# Fitting a helical minibinder to a charged nuclease surface

A surface rich in charged side chains poses a difficult chemical problem. Each charge is comfortably solvated in the free protein, and a binder that displaces the water must offer something in return. The target here was a thermonuclease family protein from the Rhizobium/Agrobacterium group, possibly a single domain of it, and the binder was an 83-residue helical miniprotein.

Target sequence: MVICLVASAASAQQPKSSSSAFSVCGSGQRITCVVDGDTFWFRGEKIRIADIDTPELSPPRCERERERGLAAKQRLLDILNSGPLSFEIGAREEDRFGRKLRIVYRDRRSVGDILIAEGLARKWEGSRRSWCE

Starting binder: SVQLFHELYDFIPKAVREAVKMKDKKKKKEVFKVLEEMMSFLVDNYDNFAKDAKAAGMKGLGITKAQLESEKLDLLKIIADNQ

Backbone model:
């Protein structure tokens, strides 16, 4: 019966994640929406996924970067909508510009690792690498 | 000079944090334009600053050009999000 109590707690968290379905961010107020493959808003807070870099969309530097960036953005949207989320502060809470950095987990799997494994992100190594090669 | 590089490099993030909080969208856009120009100045003149640091007996500027270029892209993303 202990297993049932653990399952009940997990179920309570899962409905919250499902009821907070993400959209693609528009021009209006941003509450819970995806900006690009490594950046999203959750409950009014803008979060950058720590330790990864995805192709840039604002603006993209070439057509390949645009195509990969749109794929990463869509994939992040799908991942965030598919299960419960949790967050962890990694090496630091904010970058130099004050952007919130979080290690993001979907159902205890790192979202960053999923995107890297699928070729939609790269491990952050202190600077961005070109996607236009 | 190397001092100018480091003063601007340290100033820009502080100014970005304040600019994000601004309510006047027109003034916010003007401030971000200046900050982007300052960051572009650092990137465009990185090699000259690095040369000055070497001439002064320093090992470098404390950051690489690639890191500085990446921070400029981060700034451009922040500007786009605050339109």

All structures and effects described here came from comparing computed models, and none was measured. Each variant was built on the best design available at the time, called the reference, and judged against it.

In the starting model, binder helices 1 and 2 met a target loop carrying Arg96 and Phe97. Helix 3 ran past the same loop, reaching target Arg128 at one end and target Arg30 and Lys46 at the other.

## Helix 3 and the arginine-bearing loops

The first variant was Ser70Tyr/Glu71Arg. Binder Ser70 lay against target Ser127 and Arg128 and hydrogen-bonded to the latter, while Glu71 touched target Phe97 and formed a salt bridge with target Arg96. The pair was predicted to be severely damaging, and the model could no longer place the binder reliably. A bulky ring might have crowded the loop, or the new arginine might have repelled target Arg96, but the two effects could not be separated.

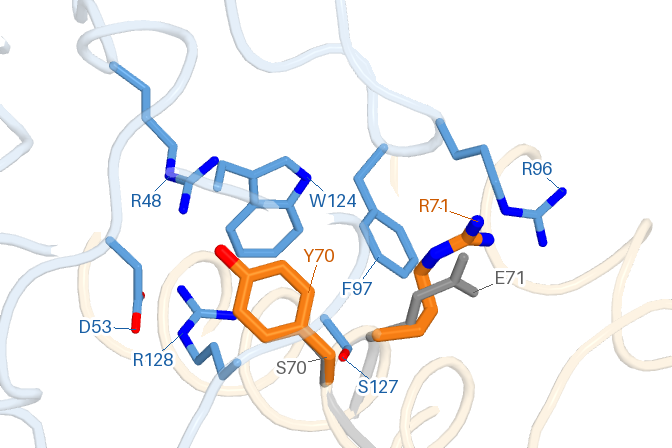
Ser70Tyr/Glu71Arg laid onto the earlier pose near target Arg96, Phe97 and Arg128, with old side chains gray, new ones orange and target residues blue. Each close-up shows one of several predicted models, with close polar atoms joined by dashes; the text goes by what most predictions agree on, which may be fewer bonds.

Ser70Asn/Asp74Arg altered the same serine together with binder Asp74, which touched target Phe97 and paired with target Arg99 and Arg128, although it also lay near target Asp95. Predicted binding was greatly reduced, again without a dependable pose. Placing an arginine among arginines was a plausible cause, though Asn70 may have contributed.

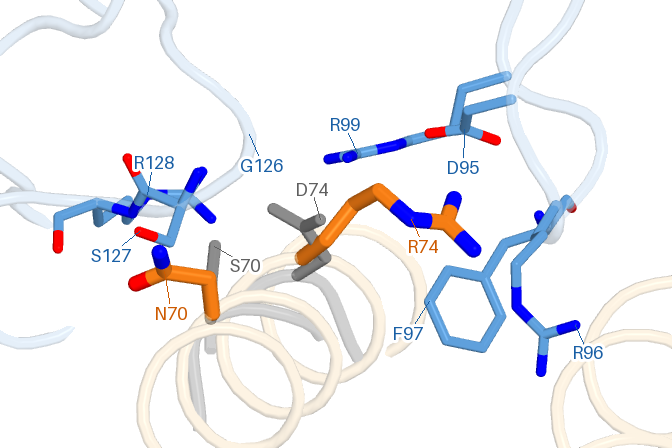
Ser70Asn/Asp74Arg laid onto the earlier pose beside target Asp95, Arg99 and Arg128.

## Helix 1 and the far end of helix 3

Val16Ile added a methylene group to a helix 1 side chain that rested on target Phe97. It was predicted to weaken binding, and the binder's position became uncertain. Space beside the ring may have been limited, but no reliable contacts were available to test that idea.

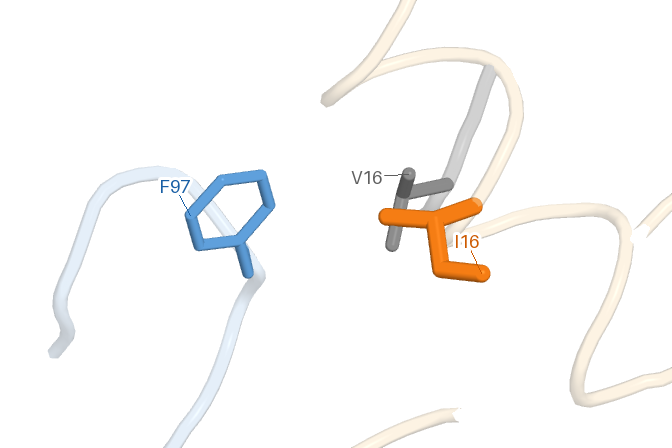
Val16Ile on the binder, next to target Phe97.

Near the end of helix 3, binder Asp81 formed salt bridges with target Arg30 and Lys46. Its replacement in Asp81Asn was predicted to be highly damaging and left no trustworthy pose. Asparagine has nearly the shape of aspartate but no charge, so the result suggested that the charge itself mattered here.

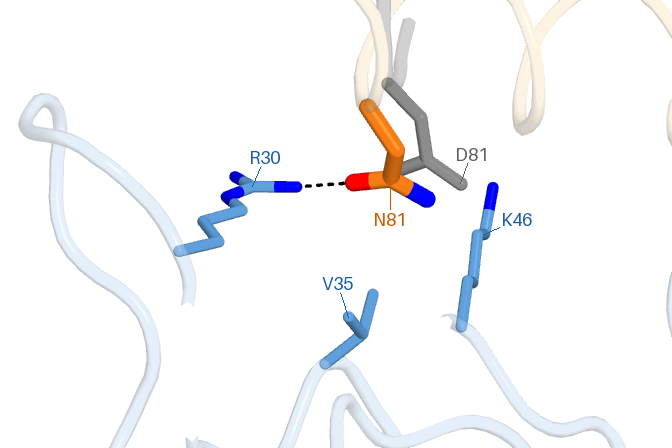
Asp81Asn with target Arg30, Val35 and Lys46.

Ala19Val enlarged a helix 1 residue that had no lasting contact with the target. The substitution was predicted to be tolerated, with essentially no gain or loss. Valine also stayed clear of the target, and although the backbone hydrogen bond from binder Ser70 to target Arg128 disappeared, the overall result hardly moved. The reference was retained.

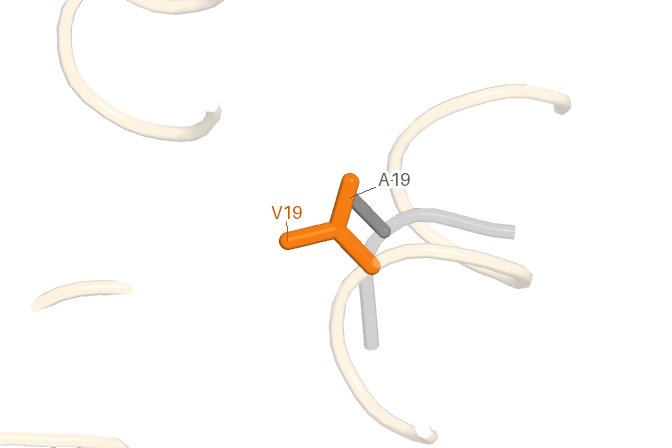
Ala19Val, with no target residue near enough to be shown.

## The central face of helix 3

Asp74Gln changed, on its own, the binder aspartate that paired with target Arg99 and Arg128. Predicted binding fell sharply, and no convincing pose emerged. Glutamine is longer and can form hydrogen bonds, but it cannot form a salt bridge. Both variants that removed this carboxylate had now fared badly, consistent with a need for negative charge at position 74.

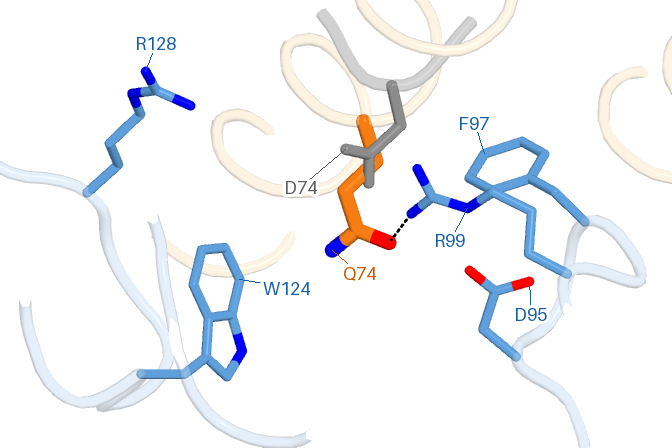
Asp74Gln among target Asp95, Phe97, Arg99 and Arg128.

One turn farther along, Lys77Asp reversed a charge in mixed surroundings. Binder Lys77 formed salt bridges with target Asp36 and Asp38 and a hydrogen bond with target Thr39, but it also approached target Arg48 and Arg99. The substitution was predicted to strengthen binding, and this variant became the reference.

The shorter Asp77 paired with target Lys46 and Arg99. It probably removed repulsion from the arginines while finding new partners within its own reach. A residue that already makes salt bridges is therefore not necessarily the best choice for its position.

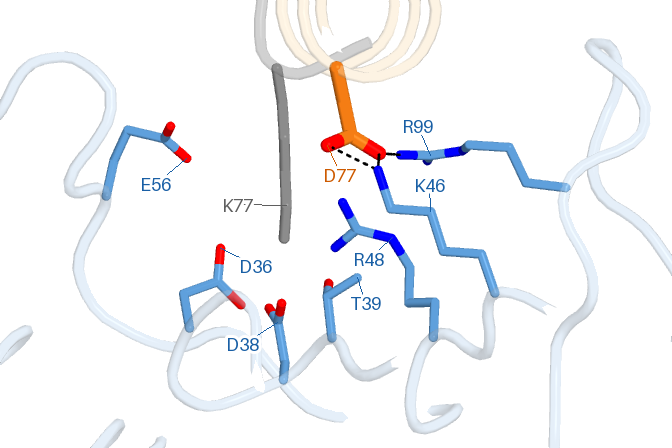
Lys77Asp with target Asp36, Asp38, Lys46, Arg48 and Arg99.

Met39Asp/Ser70Asp introduced carboxylates on separate helices. Binder Met39, on helix 2, had touched target Phe97, and Ser70 had hydrogen-bonded to target Arg128. Together the substitutions were predicted to be advantageous, and both were carried forward in the new reference.

The binder settled into a shifted pose. Asp39 paired with target Arg96, while Asp70 lay against target Trp124 and formed salt bridges with target Arg48, Arg99 and Arg128. Binder Ile12 now reached target Phe97 and Glu71 gained target Arg92 as a partner, although Tyr9 and Arg17 lost some polar contacts. Better charge complementarity was the likely explanation, but this variant alone could not apportion the benefit.

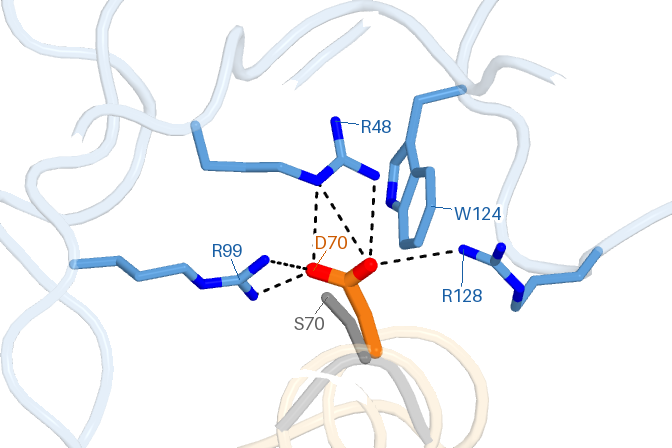
Ser70Asp near target Arg48, Arg99, Trp124 and Arg128, with the old binder laid onto the new pose.

## Around the target's Phe97 loop

Glu71Trp exchanged a carboxylate for a large aromatic ring. Binder Glu71 bridged target Arg92 and Arg96 and lay against target Phe97 and Asp95, despite the latter's like charge. The variant was predicted to weaken binding greatly.

Tryptophan still touched target Arg96 and Phe97, but the salt bridges were gone and the pose moved. Binder Asp39 also lost target Arg96, and Asp70 lost target Arg48. Nonpolar contact apparently could not replace the charge pairing, a reading that also fitted the earlier variant containing Glu71Arg.

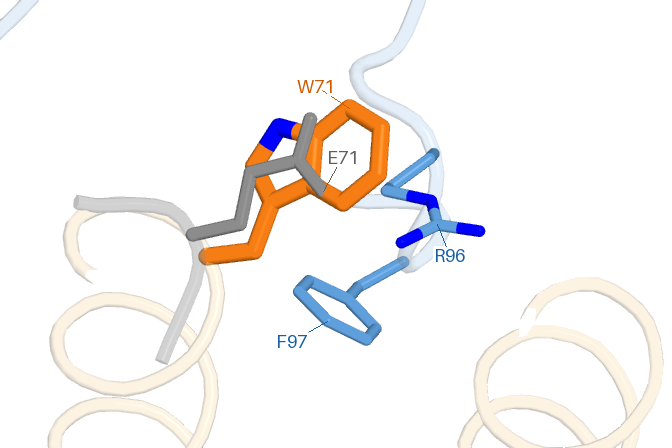
Glu71Trp beside target Arg96 and Phe97, with the old binder laid onto the new pose.

Binder Pro13, in helix 1, nestled against target Arg96 and Phe97. With Pro13Gln, predicted binding was much reduced. Glutamine kept contact with the arginine but not the phenylalanine. Binder Ile12 also left the ring, and Asp70 and Glu71 lost their links to target Arg99 and Arg92, respectively. New hydrogen bonds from helix 1 evidently did not compensate. Although proline often disrupts helices, its compact, nonpolar ring seemed to suit this spot.

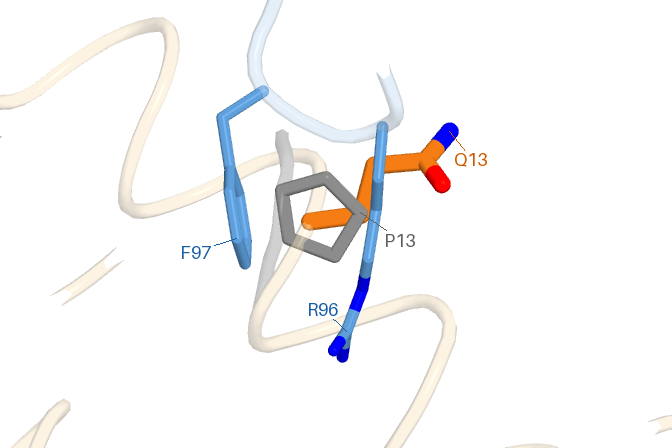
Pro13Gln with target Arg96 and Phe97, the old binder laid onto the new pose.

## Side chains along helix 3

Asp77Glu lengthened the binder side chain that paired with target Lys46 in the current reference, while preserving its charge. It was predicted to be strongly damaging. In a shifted pose, Glu77 reached target Arg99 but also approached target Asp36, Asp38 and Glu56, and binder Asp70 lost its own bridge to target Arg99. The extra methylene probably carried the charge too near the acidic patch that the original lysine had reached. Length appeared to matter as well as sign.

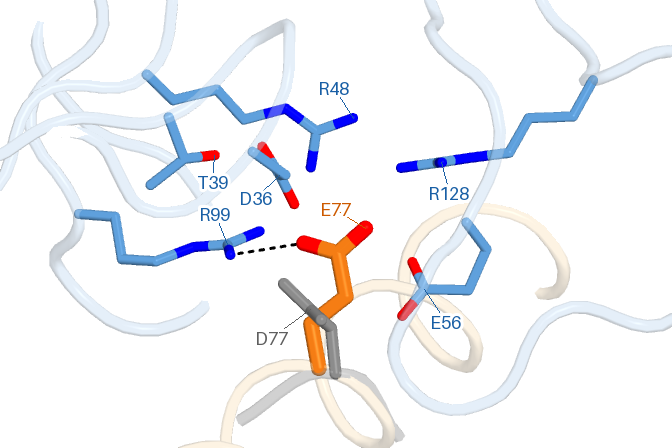
Asp77Glu near target Asp36, Arg48, Glu56 and Arg99, with the old binder laid onto the new pose.

Leu75Ala truncated a binder leucine that touched target Phe97. Predicted binding was about unchanged, so the reference kept its leucine. Alanine made no persistent contact, but binder Leu73 now met the ring, and Asp81 reached target Trp41. Such adjustments may have offset the loss, or Leu75 may simply have contributed little.

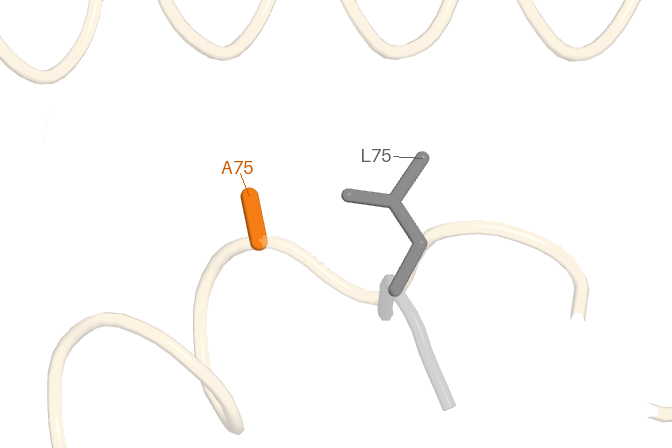
Leu75Ala, with the old binder laid onto the new pose and no target residue within drawing range.

Asp70Ser restored the original serine while leaving binder Asp39 in place. The aspartate had contacted target Trp124 and paired with target Arg48, Arg99 and Arg128. The reversion was predicted to weaken binding severely. Serine still touched the tryptophan and hydrogen-bonded to target Arg128, but a neutral hydroxyl was presumably a poor match for the arginine cluster. This isolated the value of Asp70 in the reference, while the separate contribution of Asp39 remained unknown.

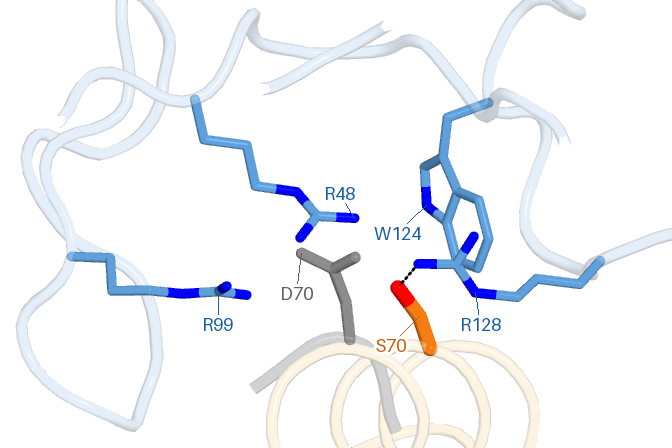
Asp70Ser with target Arg48, Arg99, Trp124 and Arg128.

## The margins of the interface

Leu76Arg placed a long, positively charged side chain where binder Leu76 had made no consistent target contact. Predicted binding was improved, and the variant became the reference. Arg76 hydrogen-bonded to the backbone of target Ser58, while binder Val16 and Asp74 ceased to touch target Phe97. The arginine's reach probably let it use a backbone acceptor at the edge of the site, away from the main basic cluster.

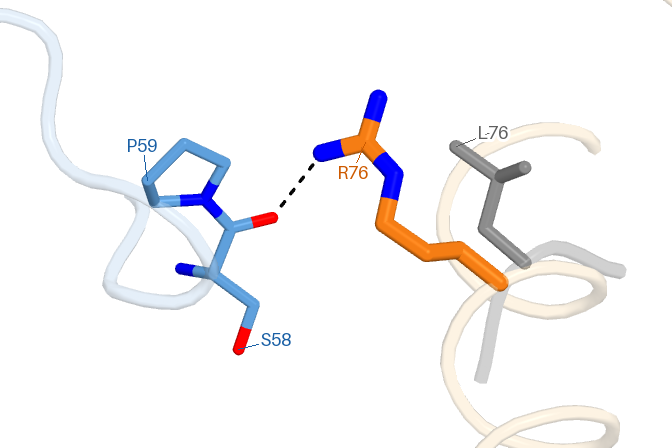
Leu76Arg beside target Ser58 and Pro59.

Lys65Glu reversed the charge of a helix 3 residue that also lacked a regular partner on the target. It was predicted to be damaging. Glutamate found no partner either, and the only new contact was between binder Gln67 and target Arg92. The contacts did not explain the decline.

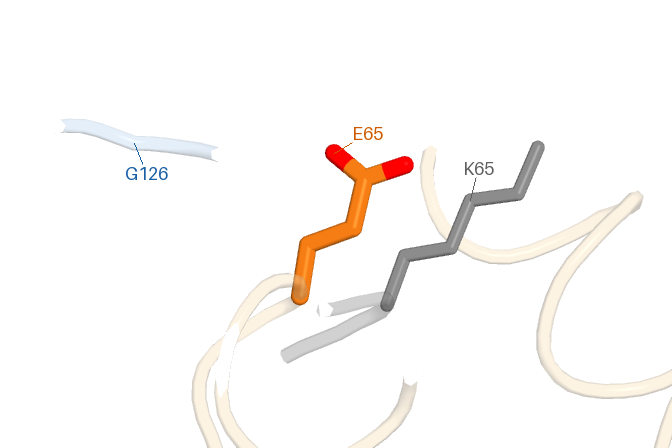
Lys65Glu in the vicinity of target Gly126.

Asp44Glu/Lys65Glu combined that reversal with the lengthening of binder Asp44 on helix 2. Neither original residue engaged the target steadily. The combination was predicted to weaken binding, as Lys65Glu had alone. Both glutamates remained without partners, and binder Ala66 lost contact with target Trp124. The cause was unclear, and no separate effect could be assigned to Asp44Glu.

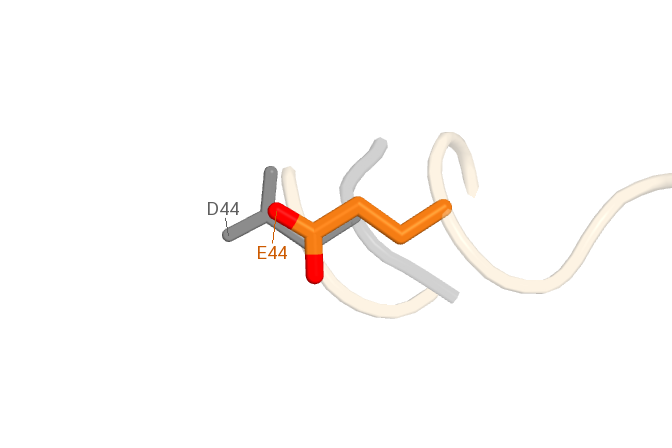
Asp44Glu, with no target residue close enough to appear.

## The resulting complex

The best design overall was the Leu76Arg variant, which carried Met39Asp/Ser70Asp/Leu76Arg/Lys77Asp relative to the start. Its interface was modelled with confidence, and its predicted binding was far better than that of the starting design.

Final binder: SVQLFHELYDFIPKAVREAVKMKDKKKKKEVFKVLEEMDSFLVDNYDNFAKDAKAAGMKGLGITKAQLEDEKLDLRDIIADNQ

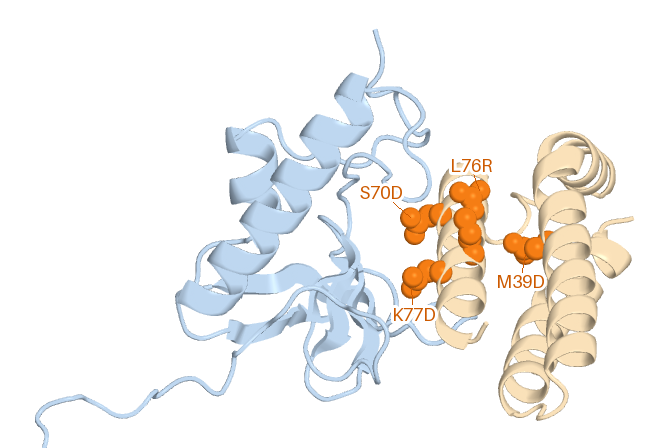
The whole final complex, with the target pale blue, the binder pale orange and the side chains that differ from the start shown as orange spheres.

## What the target wants from a binder

The predictions favored a stripe of carboxylates along binder helix 3. In the final model, Asp70 paired with target Arg48 and Arg99, Glu71 with target Arg92 and Arg96, Asp74 with target Lys46 and Arg99, Asp77 with target Arg30 and Lys46, and Asp81 with target Arg30. Binder Asp39 added a link to target Arg96, though it was never tested alone.

Beside this stripe, the models favored nonpolar contact with target Phe97, supplied by binder Ile12, Pro13, Leu75 and Ile78. Of those tested, the compact Pro13 appeared important and Leu75 dispensable. At the margin, they favored a long hydrogen-bond donor, binder Arg76, directed at the backbone of target Ser58.

The changes to avoid, according to the predictions, were neutral or positive residues in the acidic stripe, a longer acid at binder position 77, glutamine at 13 and, in the starting pose at least, isoleucine at 16. Negative charge was not favored everywhere, as Lys65Glu showed. It suited positions where the side chain could reach a basic target residue while staying largely clear of the neighboring acidic patch.